A nanobody against a helical surface of a UspA domain

A surface that mixes hydrocarbon with polar groups poses a problem of balance. A binder gains by covering the nonpolar side chains, but it must compensate for the water it strips from neighbouring amides and charges. The site considered here, on a UspA domain-containing protein from Gammaproteobacteria, is largely helical and sets leucine, valine and phenylalanine among glutamines and carboxylates. All structures and binding effects described here are predictions, not measurements.

The target sequence is: MFKKILVPVDLAHIDAIQRALATSADLARHYEAEVCYLAVTTSTPGSIARTPEEYERKLETFANEQRQVHGQTTSARCVNSPDPVSDLDDTILNTIEAVNADLVVMATHLPRHLDAVMPSHGDRIASHTNVSVFLVRPD

The starting nanobody (VHH) sequence is: QWQLVESGGGLVQAGGSLRLSCTASGFTVSDYATGWYRQTAGNEREWVAFIYMVGYILYADSVKGRFTISRDNAKNTVYLQMNSLKPEDTAVYYCAAIDSKANRRSWGQGTPVTVSS

Modelled complex:
Amino acid sequence: MFKKILVPVDLAHIDAIQRALATSADLARHYEAEVCYLAVTTSTPGSIARTPEEYERKLETFANEQRQVHGQTTSARCVNSPDPVSDLDDTILNTIEAVNADLVVMATHLPRHLDAVMPSHGDRIASHTNVSVFLVRPD
Amino acid sequence: QWQLVESGGGLVQAGGSLRLSCTASGFTVSDYATGWYRQTAGNEREWVAFIYMVGYILYADSVKGRFTISRDNAKNTVYLQMNSLKPEDTAVYYCAAIDSKANRRSWGQGTPVTVSS
Repeated sequence: MFKKILVPVDLAHIDAIQRALATSADLARHYEAEVCYLAVTTSTPGSIARTPEEYERKLETFANEQRQVHGQTTSARCVNSPDPVSDLDDTILNTIEAVNADLVVMATHLPRHLDAVMPSHGDRIASHTNVSVFLVRPD
Repeated sequence: QWQLVESGGGLVQAGGSLRLSCTASGFTVSDYATGWYRQTAGNEREWVAFIYMVGYILYADSVKGRFTISRDNAKNTVYLQMNSLKPEDTAVYYCAAIDSKANRRSWGQGTPVTVSS
């Protein structure tokens, strides 16, 4: 039985992670689990936020909305990094320990030209932790 | 003052379709989670579908694949397209918006939907 689910999110690409978000909500409801949303951000302005603080507020609002609508216990973590793409896997691994997560639910990759034979972020995470990982393919 | 006004409810035969509308005033629907709950007699309101501030959409298991929520920001309106309706969908449908800063929900007055068998 899972009690704490870690869900990496990218608010700028919500379409690519909608199935992972839906899956995490279903699992959290079934197991009565807490959900922690994790984002890795940069100080450079982007489409969602001009600052890391603005991004963090939006992620906290998102988590609070999930709590208000569904009654789930939720939290948000926003980690600033000069290179979020490079730091994502390590940030996930560190956050698993920091919040005592026992399940990670994440999208495998964006639905694009994925004919390359390279490990996904999910494969790397699963090989470096004893915590369960649920990989959700986008449609 | 936040106000939510529902319309589009009514009587429909099983297998039919209805589209509910919720027009908001006093706030912008794209800035807050907005969606639908429903309530049957003697029961608490249950959530049905929500579209969140960032555009994320979530459906209750009982309506997945049959209901579609959408948002028209120019009209400040949220829609619930209800297809393949079943008698168990009979309820009063409420539009709701989440004021996450005030830690509360705002409600419309409700629009009744009756699905006959």

Residues are numbered sequentially along each chain, not by an antibody scheme. Each step alters the incumbent, the best design so far.

The first step makes two replacements in the binder, Ala33→Tyr in CDR1 and Met53→Arg in CDR2. Ala33 touches target Glu65 and forms a backbone hydrogen bond to it, while Met53 lies against target Lys58 and Thr61. The modelled interaction gets much weaker, and the starting design stays. No reliable binding geometry emerges. Tyrosine may crowd the glutamate, or arginine may be repelled by the lysine, but the two effects cannot be separated.

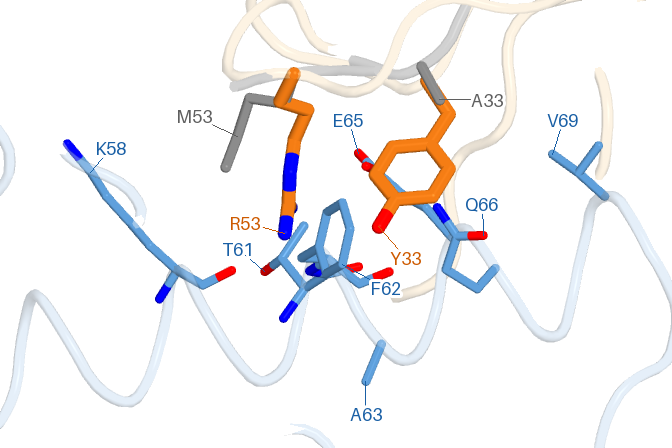
Ala33→Tyr and Met53→Arg overlaid on the earlier pose near target Lys58, Thr61 and Glu65, with old side chains gray, new ones orange and target residues blue. Only one of the repeated predictions is pictured each time, with dashes for its possible hydrogen bonds; a bond that most other predictions lack is treated as absent in the text.

Next comes Tyr52→Lys in CDR2. The tyrosine rests on target Glu65, Gln66 and Val69 and hydrogen-bonds to His70. The result is a far weaker modelled interaction, and the variant cannot be placed with confidence. Although lysine could in principle pair with the glutamate, its flexible chain is probably a poor substitute for a broad ring.

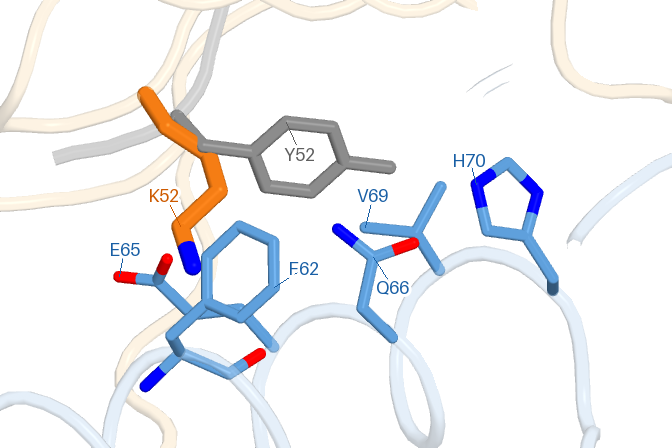
Tyr52→Lys overlaid on the earlier pose, with target Glu65, Gln66, Val69 and His70.

Tyr56→Phe removes a hydroxyl from CDR2. The tyrosine sits among target Ile14, Gln18, Leu21 and Phe62 and hydrogen-bonds to the backbone of Ala22. The modelled interaction gets stronger, and this variant becomes the incumbent. Phe56 contacts target Gln18, Leu21, Ala22 and Phe62, while binder Asn103 loses its hydrogen bond to target Gln68. In these largely nonpolar surroundings, the hydroxyl's bond may not have repaid the cost of taking it out of water.

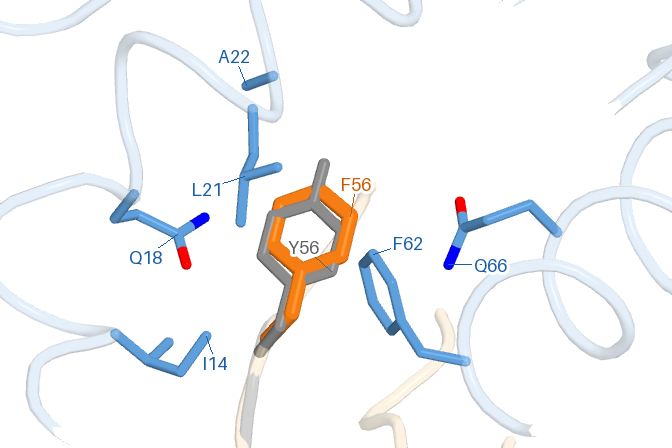
Tyr56→Phe among target Ile14, Gln18, Leu21, Ala22 and Phe62.

Met53→Asp is then combined with Ile98→His in CDR3. The methionine meets target Lys58 and Thr61, and the isoleucine meets target Gln68 and Val69. Together they make the modelled interaction much weaker, and no dependable complex is predicted. Aspartate may be repelled by target Glu65, and histidine may cover the valine less well, though either could dominate.

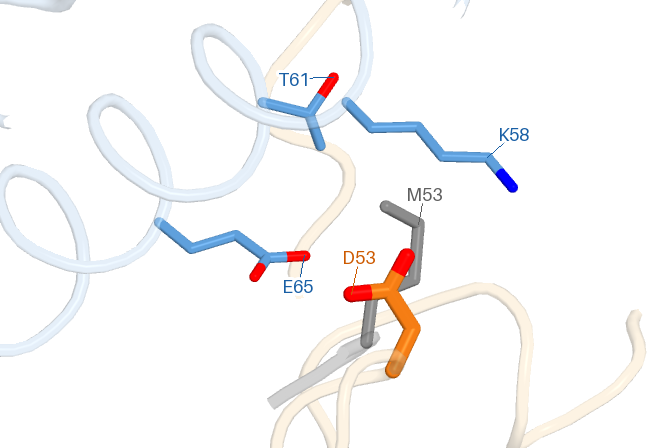
Met53→Asp overlaid on the earlier pose, with target Lys58, Thr61 and Glu65.

The fifth step pairs Tyr52→Phe with Phe56→Met. In the incumbent, Tyr52 touches target Phe62, Glu65, Gln66 and Val69 and bonds to His70, while Phe56 lies against target Gln18, Leu21, Ala22 and Phe62. The modelled interaction weakens, so the pair is set aside. Phe52 retains target Glu65, Gln66 and Val69, and Met56 reaches target Leu21, Phe62 and Gln66. Binder Trp47 and Leu58 lose contact with target His70, although binder Asn103 regains its bond. Methionine may fill the space less well than a ring, but this step does not isolate it.

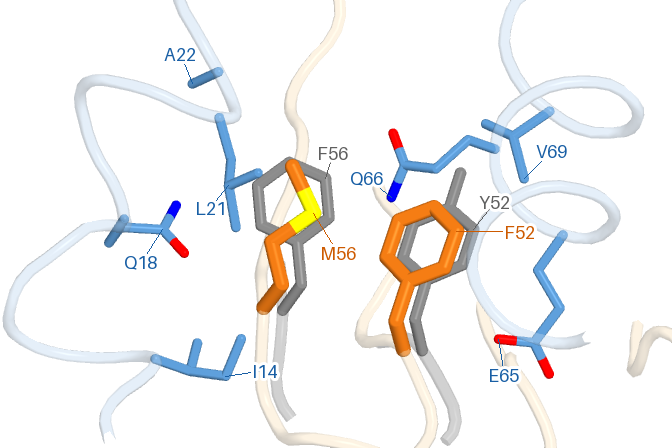
Tyr52→Phe and Phe56→Met, with target Gln18, Leu21, Ala22, Glu65, Gln66 and Val69.

Leu58→Val in CDR2 comes with Ser100→Asn in CDR3. The leucine spans target Ala22, Ala25 and His70, whereas the serine only grazes target Thr61, Asn64, Glu65 and Gln68. A much weaker modelled interaction follows. Val58 reaches only the histidine, and Asn100 hydrogen-bonds to target Asn64 and Glu65. Plausibly, new polar bonds, which compete with water, cannot make up for lost nonpolar contact.

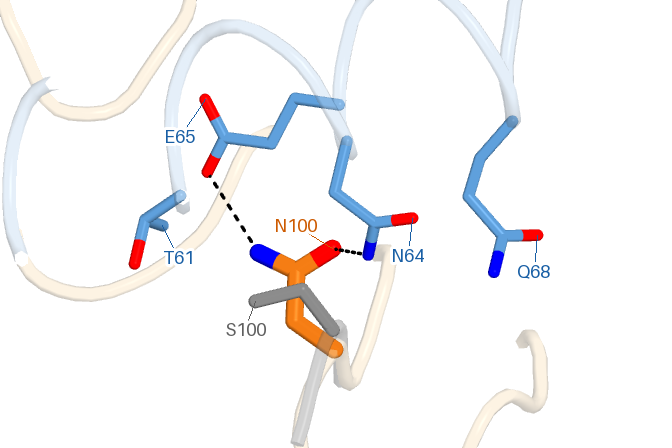
Ser100→Asn beside target Thr61, Asn64, Glu65 and Gln68.

The next replacements are Val54→Ala in CDR2 and Arg104→Glu in CDR3. The valine nestles against target Leu11, Ile14 and Phe62, and the arginine just brushes target Gln68. The modelled interaction gets far weaker. Neither new residue holds a lasting contact, and binder Phe56 and Leu58 lose target Ala22 and Ala25, respectively. Hydrogen bonds gained by binder Met53, Ser100 and Asn103 do not rescue the design. Uncovering the hydrophobic patch is a likely cause, though the charge reversal may contribute.

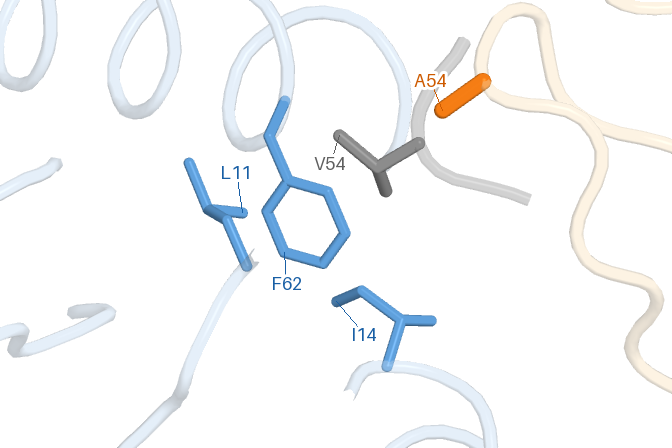
Val54→Ala beside target Leu11, Ile14 and Phe62.

Tyr52→Ser keeps a hydroxyl but removes the ring that lies on target Phe62, Glu65, Gln66 and Val69. This leaves the modelled interaction much weaker, with no trustworthy placement of the binder. Serine is probably too short to cover that surface or reach target His70. Taken with the lysine result, this suggests that the position needs its ring.

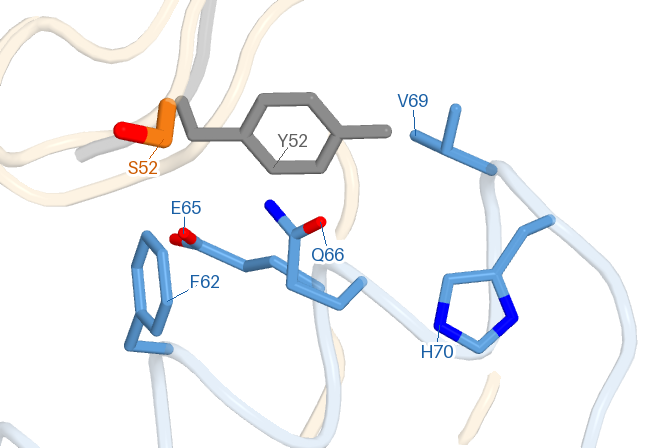
Tyr52→Ser with target Phe62, Glu65, Gln66, Val69 and His70.

The ninth step makes Phe50→Leu and Phe56→Pro, both in CDR2. Phe50 touches target Val69, and Phe56 covers target Gln18, Leu21, Ala22 and Phe62. The modelled interaction weakens sharply. There is no reliable structure to interpret, but two aromatic surfaces are removed at once, and proline may also distort the loop.

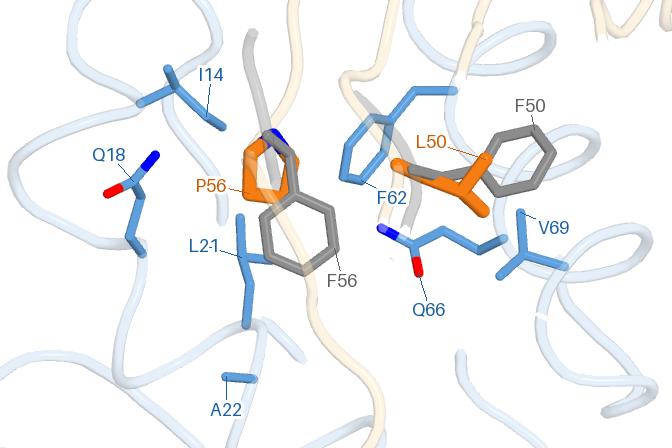
Phe50→Leu and Phe56→Pro, with target Gln18, Leu21, Ala22, Phe62 and Val69.

Tyr52→Phe now appears with Ser100→Thr. The tyrosine supplies its ring contacts and the bond to target His70, while the serine lies loosely near target Asn64 and its neighbours. The modelled interaction grows stronger, and both replacements join Phe56 in the incumbent. Phe52 keeps target Glu65, Gln66 and Val69, Thr100 settles against target Asn64, and binder Met53 gains contact and a backbone hydrogen bond with target Glu65. The tyrosine hydroxyl appears dispensable, and threonine's methyl may improve the fit, but neither replacement can be credited alone.

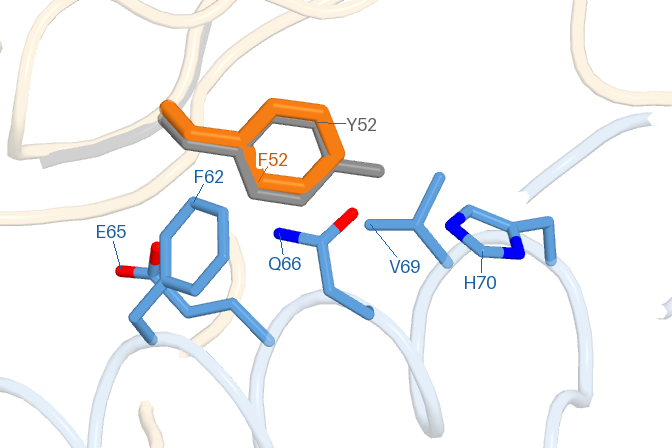
Tyr52→Phe with target Phe62, Glu65, Gln66, Val69 and His70.

Lys101→Tyr changes a CDR3 residue that has no persistent contact with the target. The modelled interaction gets weaker, and the incumbent stands. The tyrosine finds no partner either, while binder Met53 loses its hold on target Glu65 and binder Thr100 leaves target Asn64. Any effect is presumably indirect, perhaps through loop shape.

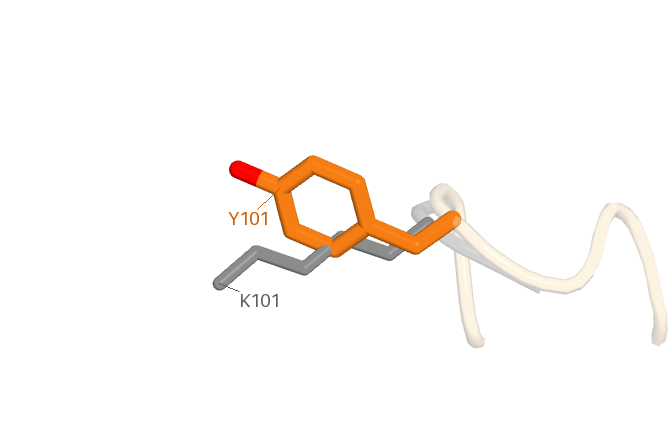
Lys101→Tyr, with no target residue near enough to be drawn.

The twelfth step combines Met53→Pro with Lys101→Tyr. Met53 touches target Thr61 and Glu65, with a backbone bond to the latter, and Lys101 has no steady partner. The modelled interaction becomes stronger, and both replacements are carried forward. Pro53 rests on target Glu65, and Tyr101 remains unengaged. Because the tyrosine alone is unfavourable, the gain points to proline, which may hold CDR2 in a suitable shape. The contacts do not explain it, since binder Ala33 also loses its bond to target Glu65 and binder Val54 loses target Leu11.

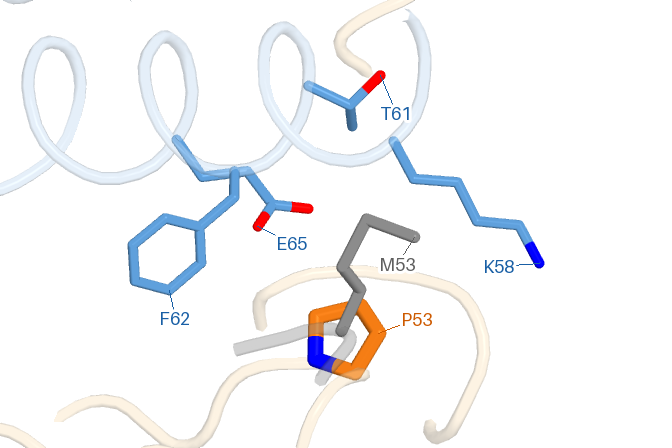
Met53→Pro beside target Lys58, Thr61, Phe62 and Glu65.

Phe56→His is tried together with Asn103→Tyr in CDR3. Phe56 now contacts target Gln18, Leu21, Ala22, Phe62 and Gln66, while Asn103 only skims target Gln68. The modelled interaction is much weaker, and the binder's position becomes uncertain. Histidine's polarity may suit this patch poorly, in keeping with the preference for phenylalanine over tyrosine, although the added bulk in CDR3 could also matter.

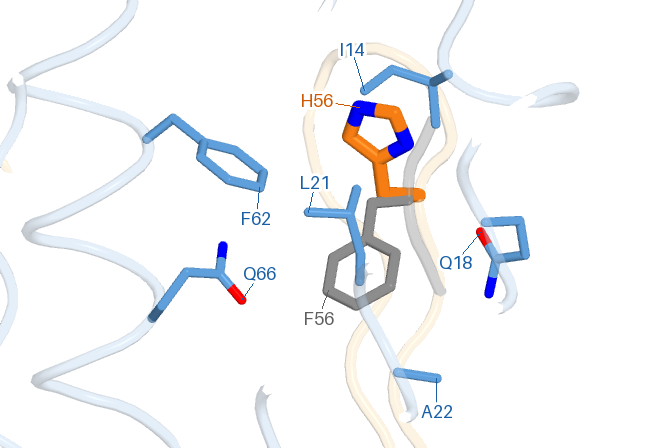
Phe56→His overlaid on the earlier pose, with target Gln18, Leu21, Ala22, Phe62 and Gln66.

Gly55→Met and Ile57→Tyr enlarge the binder residues flanking Phe56. The glycine makes glancing contact with target Ile14 and Gln18, and the isoleucine forms a backbone hydrogen bond to that glutamine. The pair greatly weakens the modelled interaction. Both new residues make backbone bonds to target Gln18, but Phe56 no longer touches it. The extra bulk, or the loss of glycine's backbone freedom, may unsettle the turn that presents the ring.

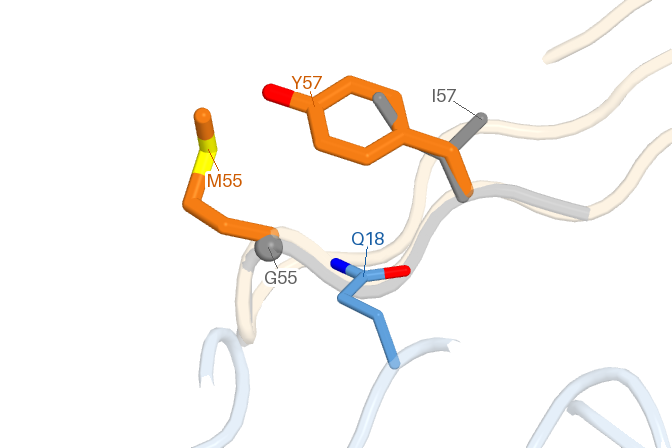
Gly55→Met and Ile57→Tyr beside target Gln18.

Val54→Leu lengthens a binder side chain that sits against target Ile14 and Phe62. The modelled interaction gets weaker, and valine is retained. Leucine reaches target Leu11 but gives up both earlier partners. Along with the less clear-cut alanine result, this suggests that valine's compact, branched shape matters as well as its hydrophobicity.

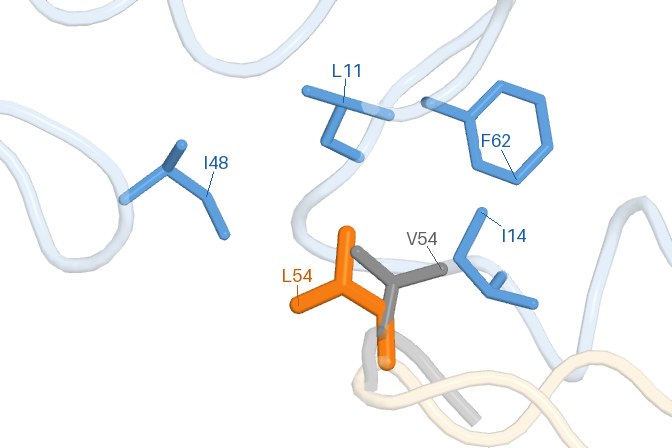
Val54→Leu among target Leu11, Ile14, Ile48 and Phe62.

The best design is the one from the twelfth step, carrying Tyr52→Phe, Met53→Pro, Tyr56→Phe, Ser100→Thr and Lys101→Tyr. Its modelled interaction is much stronger than that of the starting nanobody, and its interface is predicted with confidence.

Its sequence is: QWQLVESGGGLVQAGGSLRLSCTASGFTVSDYATGWYRQTAGNEREWVAFIFPVGFILYADSVKGRFTISRDNAKNTVYLQMNSLKPEDTAVYYCAAIDTYANRRSWGQGTPVTVSS

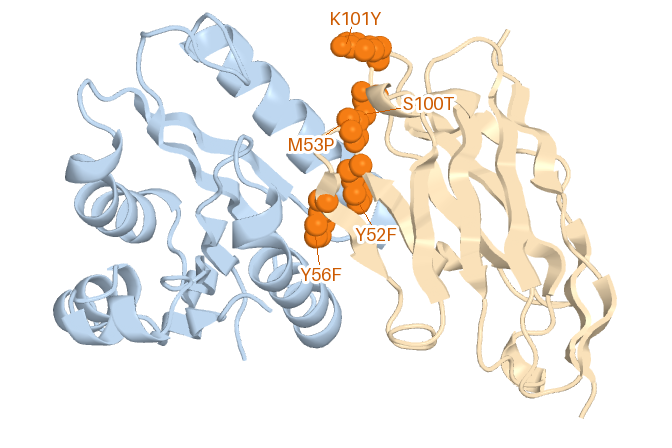
The whole final complex, with the target pale blue, the binder pale orange and the side chains that differ from the start as orange spheres.

For this target, the predictions favor a binder whose CDR2 presents closely fitting nonpolar side chains. Phenylalanine at binder position 56 covers the patch around target Leu21, Ala22 and Phe62, an aromatic ring at 52 lies across target Glu65, Gln66 and Val69, and valine at 54 fits target Ile14 and Phe62. Proline is favored at 53. Binder Phe50, Gly55, Ile57, Leu58, Ile98 and Thr100 are worth keeping, though the evidence comes only from paired replacements. Framework Asp61 and Lys64 form predicted salt bridges with target Arg29 and Asp26, respectively, but no step tests them.

The predictions disfavor removing the ring at binder position 52 or lengthening the side chain at 54. Less certainly, they disfavor charge at 53, polar or nonaromatic residues at 56, shorter side chains at 54 and 58, and bulk beside Phe56. Extra hydrogen bonds are not expected to help when they come at the expense of nonpolar fit.